# Shaping a minibinder against RecX

The starting design is a 64-residue minibinder that lays two helices and the loop between them against a mostly helical face of the regulatory protein RecX from Caldanaerobius.

Target sequence: MEDCLKEIFDLSLRYLMHRMRTKREMVDYLKKHLYDSEVIDQCISMLCAYNYIDDEEYCKHYIEYSKEKLKSMKQIYYELMQKGVDKHIITKYLIDYDENEIIFKLLNKKSLWERYRDEHKIINYLLRKGFQYENIKKVLKEAT

Starting design: MTYQQKLAVKMAKEYAKALKSGNLSEGFSLSMYFELLAGAKKYFPNKSIKEIKKEFGLDVSDNQ

Computed backbone of the complex, before any changes:
């Protein structure tokens, strides 16, 4: 292994120690360290071959993490796009995302009703978070 | 194991294997290996470094 490639590989491992990364995140990180594009491409190929970078696995874990944070489908899609995950991968793993369950969980938080206390303000809050109006109305109607 | 736990172990194991091959002067370092162990430790808070090395076969010494 070339000394430059070993250096960039070790740097990549340090970056991965903190959390999983998308291919785009790794490329952007290595470019900030001013490595030549040819060496970066070789390093990325190695990382993918070892399965140290896998955008599909990243997407699956990010959706699970985002579900626990009660994020809307729209917010998740946008965030994954910004991380460079292919849109076909994103849609594949978001197809089973139950947004109404997330809205229901949010509406069952007593702190939300205590803070806003007005149904129209709660709807506006959820709209700003990216939830669909039809879904918000449906869940609110069922909660009454 | 979580994905990050598996990744941390995998990276440390492959690095330990490279060090064992006896090609240490060719860019693989004990310092980086210790960094990888410390990184793996973060994902196994209830285990010591010694336990992690034993459980996952991460020792670079042949006499352990």
């Amino acid at each position: 292994m070339e000394d430059c490639l070993k250096e960039i590989f070790d740097l990549s491992l340090r970056y991965l120690m903190h959390r999983m990364r998308t291919k785009r995140e790794m490329v952007d990180y290595l470019k900030k360290h001013l490595y030549d594009s040819e060496v970066i491409d070789q390093c990325i190929s190695m990382l993918c071959a070892y399965n140290y970078i896998d955008d599909e696995e990243y997407c699956k874990h990010y959706i699970e993490y985002s579900k626990e944070k009660l994020k809307s489908m729209k917010q998740i899609y946008y965030e994954l796009m910004q991380k460079g995950v292919d849109k076909h991968i994103i849609t594949k793993y978001l197809i089973d995302y139950d947004e109404n369950e997330i809205i229901f969980k949010l509406l069952n938080k007593k702190s939300l009703w205590e803070r806003y206390r007005d149904e129209h303000k709660i709807i506006n809050y959820l709209l700003r978070k990216g939830f669909q109006y039809e879904n918000i109305k449906k869940v609110l109607k069922e909660a009454t | 194991m979580t994905y990050q736990q598996k990744l941390a172990v995998k990276m440390a194991k492959e690095y330990a294997k490279a060090l064992k091959s006896g090609n240490l002067s060719e860019g693989f370092s004990l310092s980086m290996y210790f960094e990888l162990l410390a990184g793996a430790k973060k994902y196994f808070p209830n285990k010591s470094i010694k336990e992690i090395k034993k459980e996952f076969g991460l020792d670079v010494s042949d006499n352990q």

In the binder's first helix, Tyr3 rests on target Met20 and Glu57, Gln4 hydrogen-bonds to the target backbone, and Met11 sits among target Leu13, Leu16, Met17 and Tyr52. The loop passes target Lys6, while the second helix contributes Met32, Glu35, Leu36 and Tyr43.

All structures here are predicted, and each effect reflects how the modelled interface scores, not a measurement.

## 1. K10S/M32Y

The mutant K10S/M32Y scores below the starting design. Binder Lys10 originally touches target Tyr52 and hydrogen-bonds to the backbone of Tyr50, while binder Met32 lies against target Asp10, Leu13 and Arg14. The mutant cannot be placed reliably, so its contacts offer no explanation, and neither mutation can be singled out.

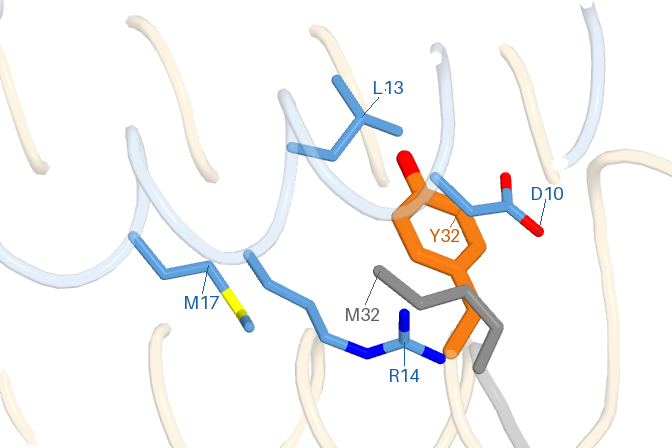
M32Y, laid onto the earlier pose, is shown with the old side chain gray, the new one orange, and target Asp10, Leu13, Arg14 and Met17 blue. The close-ups each come from a single predicted structure, whose polar contacts are dashed; the discussion ignores those that don't recur across predictions.

## 2. E14D

The predicted effect of E14D is strongly positive. Binder Glu14 only grazes target Tyr52, whereas Asp14 sits against it and forms a hydrogen bond. The charge is unchanged, so the shorter, less flexible side chain probably places its carboxylate better. This mutant becomes the best design so far.

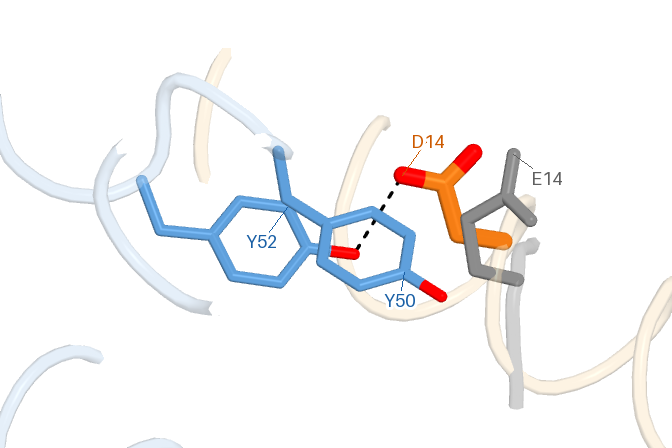
E14D is shown beside target Tyr50 and Tyr52.

## 3. Y3N/E35L

Y3N/E35L scores far below the E14D design. Binder Tyr3 spans target Met20, Glu57 and His61, but the smaller Asn3 reaches only His61. Binder Leu35, being uncharged, gives up the salt bridge from Glu35 to target Arg14, and the loop's hydrogen bond to target Lys6 also disappears. Lost aromatic packing, lost charge pairing or both could be responsible.

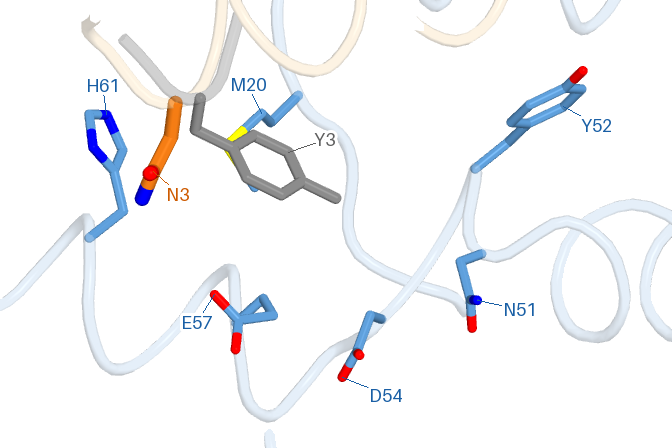
Y3N appears with nearby target residues, including Met20, Glu57 and His61.

## 4. Q4R/D14N

By the score, Q4R/D14N is greatly inferior to the best design so far. Binder Gln4 hydrogen-bonds to the backbone of target Leu16 and Met20 and leans on Arg19, while Arg4 finds no stable partner. Binder Asn14 keeps the hydrogen bond to target Tyr52. This suggests that the long, positive arginine fits poorly beside target Arg19, although removing the charge at position 14 may also matter.

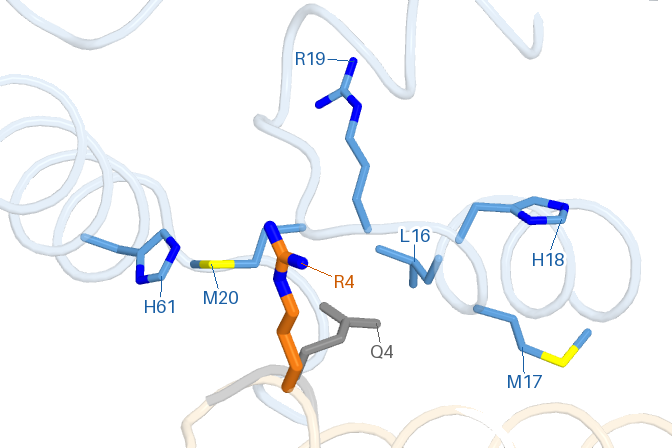
Q4R is shown near target Leu16 through Met20 and His61.

## 5. E26A

The predicted effect of E26A is neutral, and the mutation is not kept. The backbone of binder Glu26 hydrogen-bonds to target Lys6, whereas Ala26 makes no lasting contact. That bond appears dispensable.

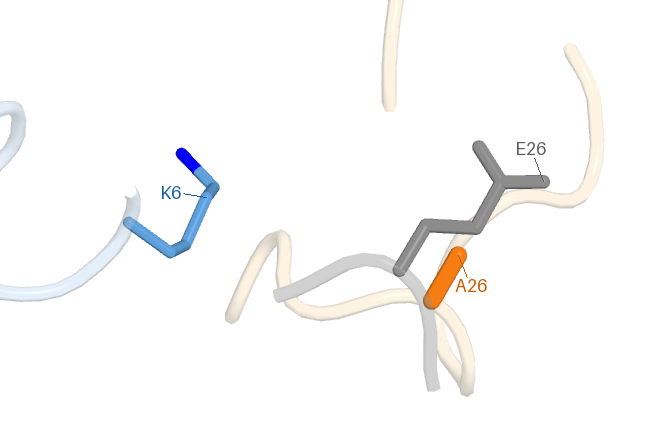
E26A is shown with target Lys6.

## 6. Y3N/Q4Y

Y3N/Q4Y has a large negative predicted effect. Binder Asn3 again touches only target His61. Binder Tyr4 lies against target Arg19, Met20 and His61 but lacks the backbone hydrogen bonds of Gln4, and binder Leu36 loses target Met17. A ring placed one position along apparently cannot replace the original pairing of ring and amide.

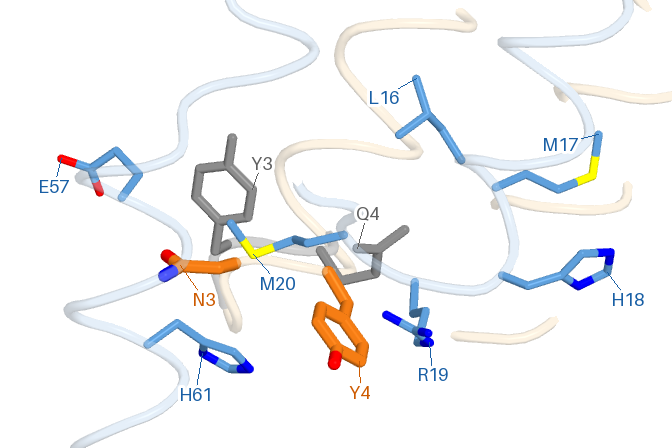
Y3N/Q4Y appears with target Leu16 through Met20, Glu57 and His61.

## 7. S61L

S61L scores level with the best design so far and is set aside. Neither serine nor leucine at this binder loop position holds a target contact. Binder Asp14 gains a contact with target Tyr50, without evident benefit.

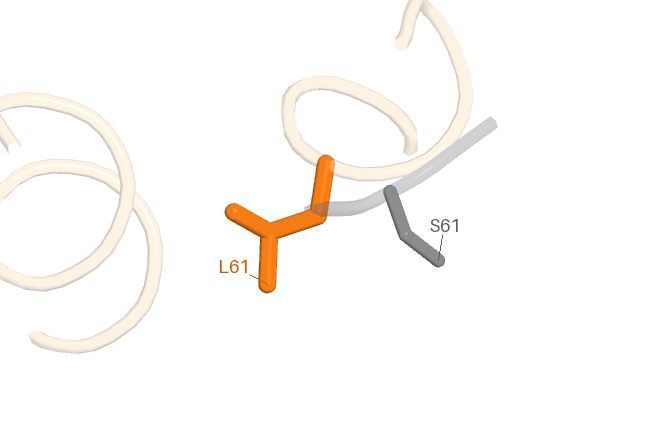
S61L is shown with no target residue close enough to draw.

## 8. Y43D

Y43D scores below the best design so far. Binder Tyr43 hydrogen-bonds to the backbone of target Met17 and His18, while Asp43 merely brushes Met17. Aspartate is probably too short for this site, and its charge may sit poorly near backbone carbonyls. A new bond from binder Gln4 to the target Met17 backbone does not make up the difference.

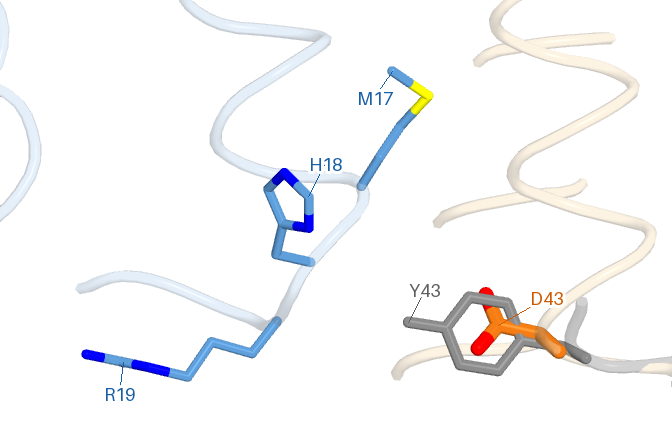
Y43D is shown beside target Met17, His18 and Arg19.

## 9. M11W

For M11W, the predicted effect is strongly negative. Binder Met11 touches target Leu13, Leu16, Met17 and Tyr52, but Trp11 retains only Leu13 and Tyr52. The binder shifts, rearranging the contacts of its Tyr3 and Gln4. The likely reason is shape: a flexible methionine can follow this hydrophobic patch, where a bulky, rigid indole displaces the helix.

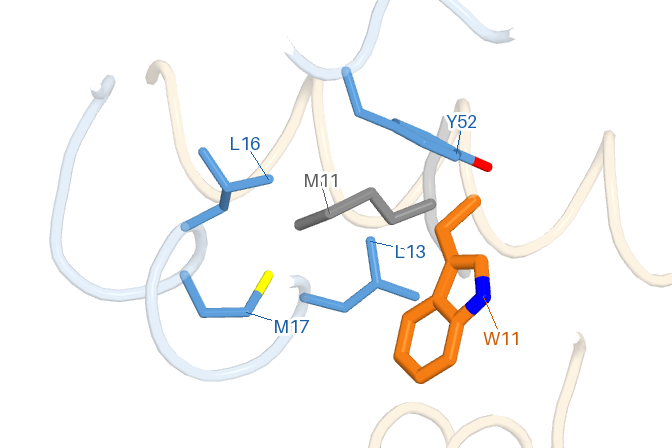
M11W appears among target Leu13, Leu16, Met17 and Tyr52.

## 10. L7F/Y43V

L7F/Y43V is far inferior by the score. Binder Phe7 touches target Leu16 and Tyr52 just as Leu7 does, but binder Val43 loses the tyrosine's hydrogen bonds. Binder Gln4 also loses its bonds to the backbone of target Leu16 and Met20. The larger ring may nudge the first helix, though its share cannot be separated from that of Y43V.

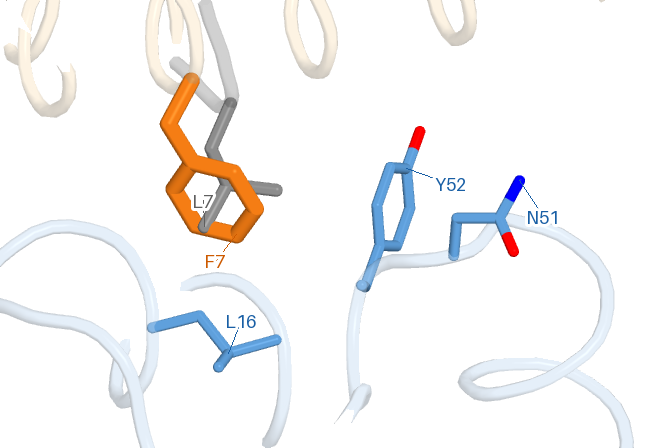
L7F is shown with target Leu16, Asn51 and Tyr52.

## 11. Y15H/G27E

Y15H/G27E scores above the E14D design. Binder His15 gives up the hydrogen bond from Tyr15 to target Asp10 and scarcely reaches Leu13. Where binder Gly27 hardly meets the target, Glu27 lies against Phe9 and Met46 and hydrogen-bonds to Tyr50. Nearby, binder Phe28 gains target Tyr50 and binder Ser29 bonds to target Lys6.

Closer engagement of the loop is a plausible explanation, but neither mutation is tested alone. Both are carried forward with E14D in the new best design so far.

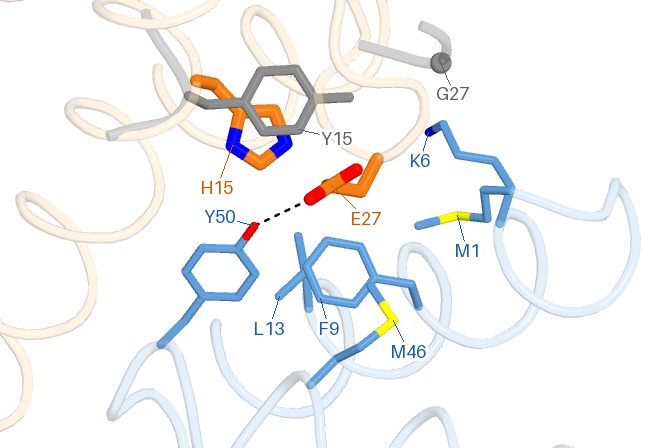
Y15H/G27E is shown with the old binder laid onto the new pose, near target Lys6, Phe9, Leu13, Met46 and Tyr50.

## 12. E27G/Y43Q

E27G/Y43Q scores about the same as the best design so far and is not adopted. Binder Gly27 trades the glutamate's contacts for a backbone hydrogen bond to target Lys6, while binder Phe28 picks up target Phe9. Binder Gln43 only skims target Met17. The loop seems to have an alternative way to sit, and losing the Tyr43 hydrogen bonds is tolerated in this combination.

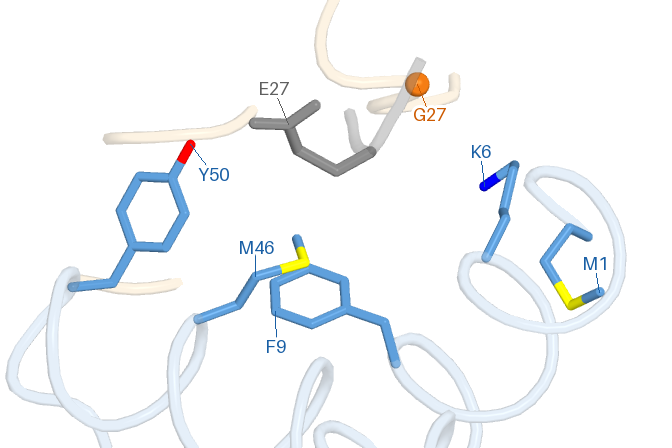
E27G appears near target Lys6, Phe9, Met46 and Tyr50.

## 13. K53I

K53I leaves the score essentially unchanged and is not retained. This position lies in the binder's third helix, where neither side chain steadily contacts the target, which probably explains the indifference.

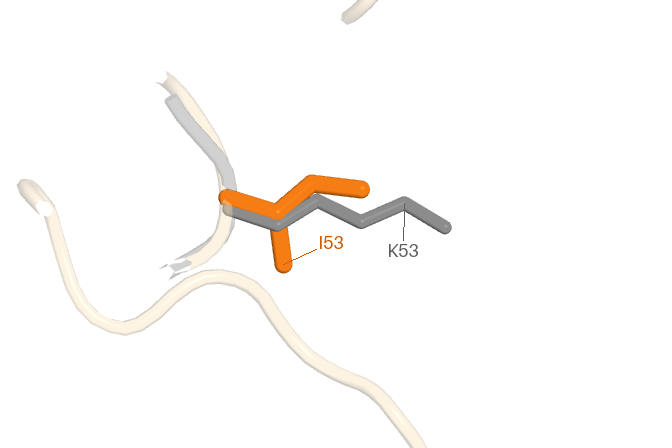
K53I is shown without target residues, as none lies close enough.

## 14. E27Q/E35D

The predicted effect of E27Q/E35D is negative. Binder Gln27 keeps target Phe9 but loses Met46 and the hydrogen bond to Tyr50. Binder Asp35 preserves the salt bridge to target Arg14. The visible losses are in the loop, yet glycine is tolerated there in mutant 12, so either a poor glutamine fit or the shorter reach of Asp35 could matter.

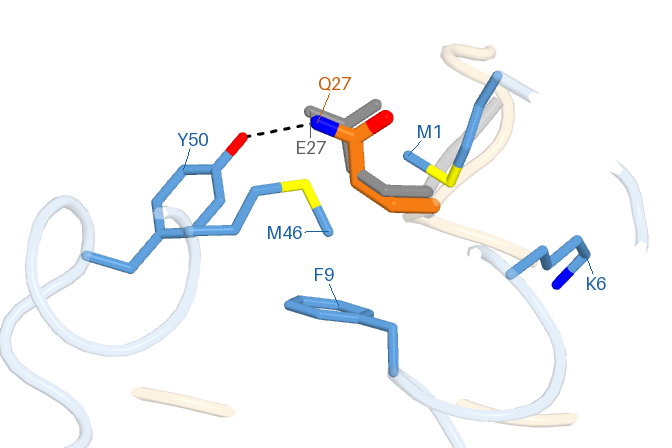
E27Q is shown near target Lys6, Phe9, Met46 and Tyr50.

## 15. E26D

E26D scores on a par with the best design so far, which stays in place. Binder Glu26 now lightly touches target Glu2 and Lys6, and Asp26 is similarly marginal against Met1 and Lys6. As with alanine, the side chain here seems to matter little.

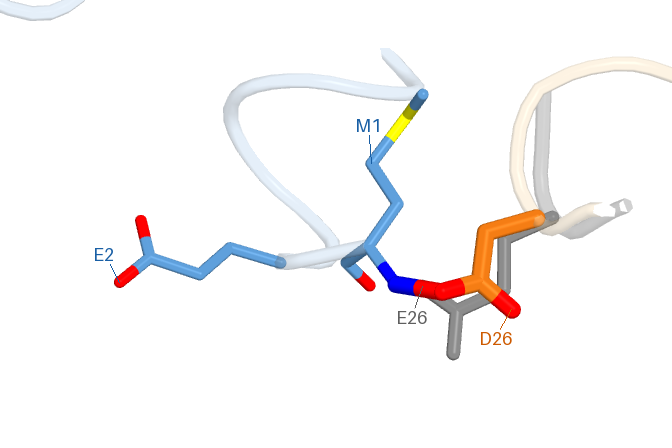
E26D appears with target Met1 and Glu2.

## 16. M32E

M32E scores far below the best design so far. Binder Met32 rests against target Asp10, Leu13 and Arg14. Glu32 instead forms a salt bridge with target Lys6 but brings its negative charge close to Asp10. The pose shifts, altering contacts as far away as binder Tyr3 and Gln4. Repulsion and lost nonpolar packing probably outweigh the new salt bridge.

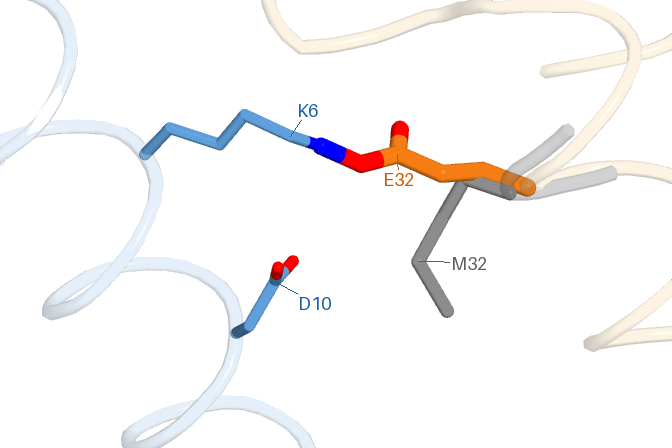
M32E is shown with the old binder laid onto the new pose, beside target Lys6 and Asp10.

## The final design and what RecX wants

The best design overall is mutant 11, carrying E14D/Y15H/G27E. It scores far above the start, and its interface is predicted with confidence.

Final sequence: MTYQQKLAVKMAKDHAKALKSGNLSEEFSLSMYFELLAGAKKYFPNKSIKEIKKEFGLDVSDNQ

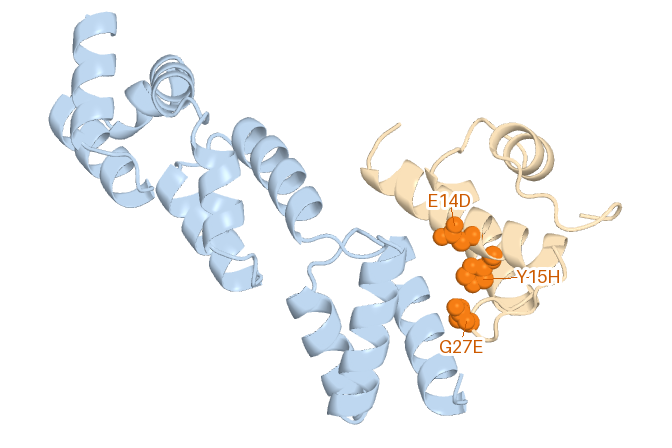
The whole final complex shows the target in pale blue and the binder in pale orange, with side chains that differ from the start as orange spheres.

Along the binder's first helix, the predictions favor an aromatic Tyr3 against target Met20, Glu57 and His61, and the amide of Gln4 bonding to the target backbone. They favor moderately sized hydrophobic residues, Leu7 and Met11, over target Leu16 and Tyr52. The clearest single gain comes from the short carboxylate of binder Asp14, which hydrogen-bonds to that same tyrosine.

In the binder's loop, Glu27 reaching target Phe9, Met46 and Tyr50 is favored in combination with binder His15, although another arrangement scores similarly. In the second helix, the favored pattern is nonpolar Met32 and Leu36 over target Leu13, with acidic Glu35 facing target Arg14. Binder Tyr43 is preferred to aspartate but appears replaceable in some settings, and positions 26, 53 and 61 are indifferent to the mutations tried.

The predictions argue against a bulky ring at binder position 11 and against negative charge at 32 or 43. With less certainty, because those mutations come in pairs, they also argue against giving up the ring of Tyr3 or the hydrogen bonds of Gln4.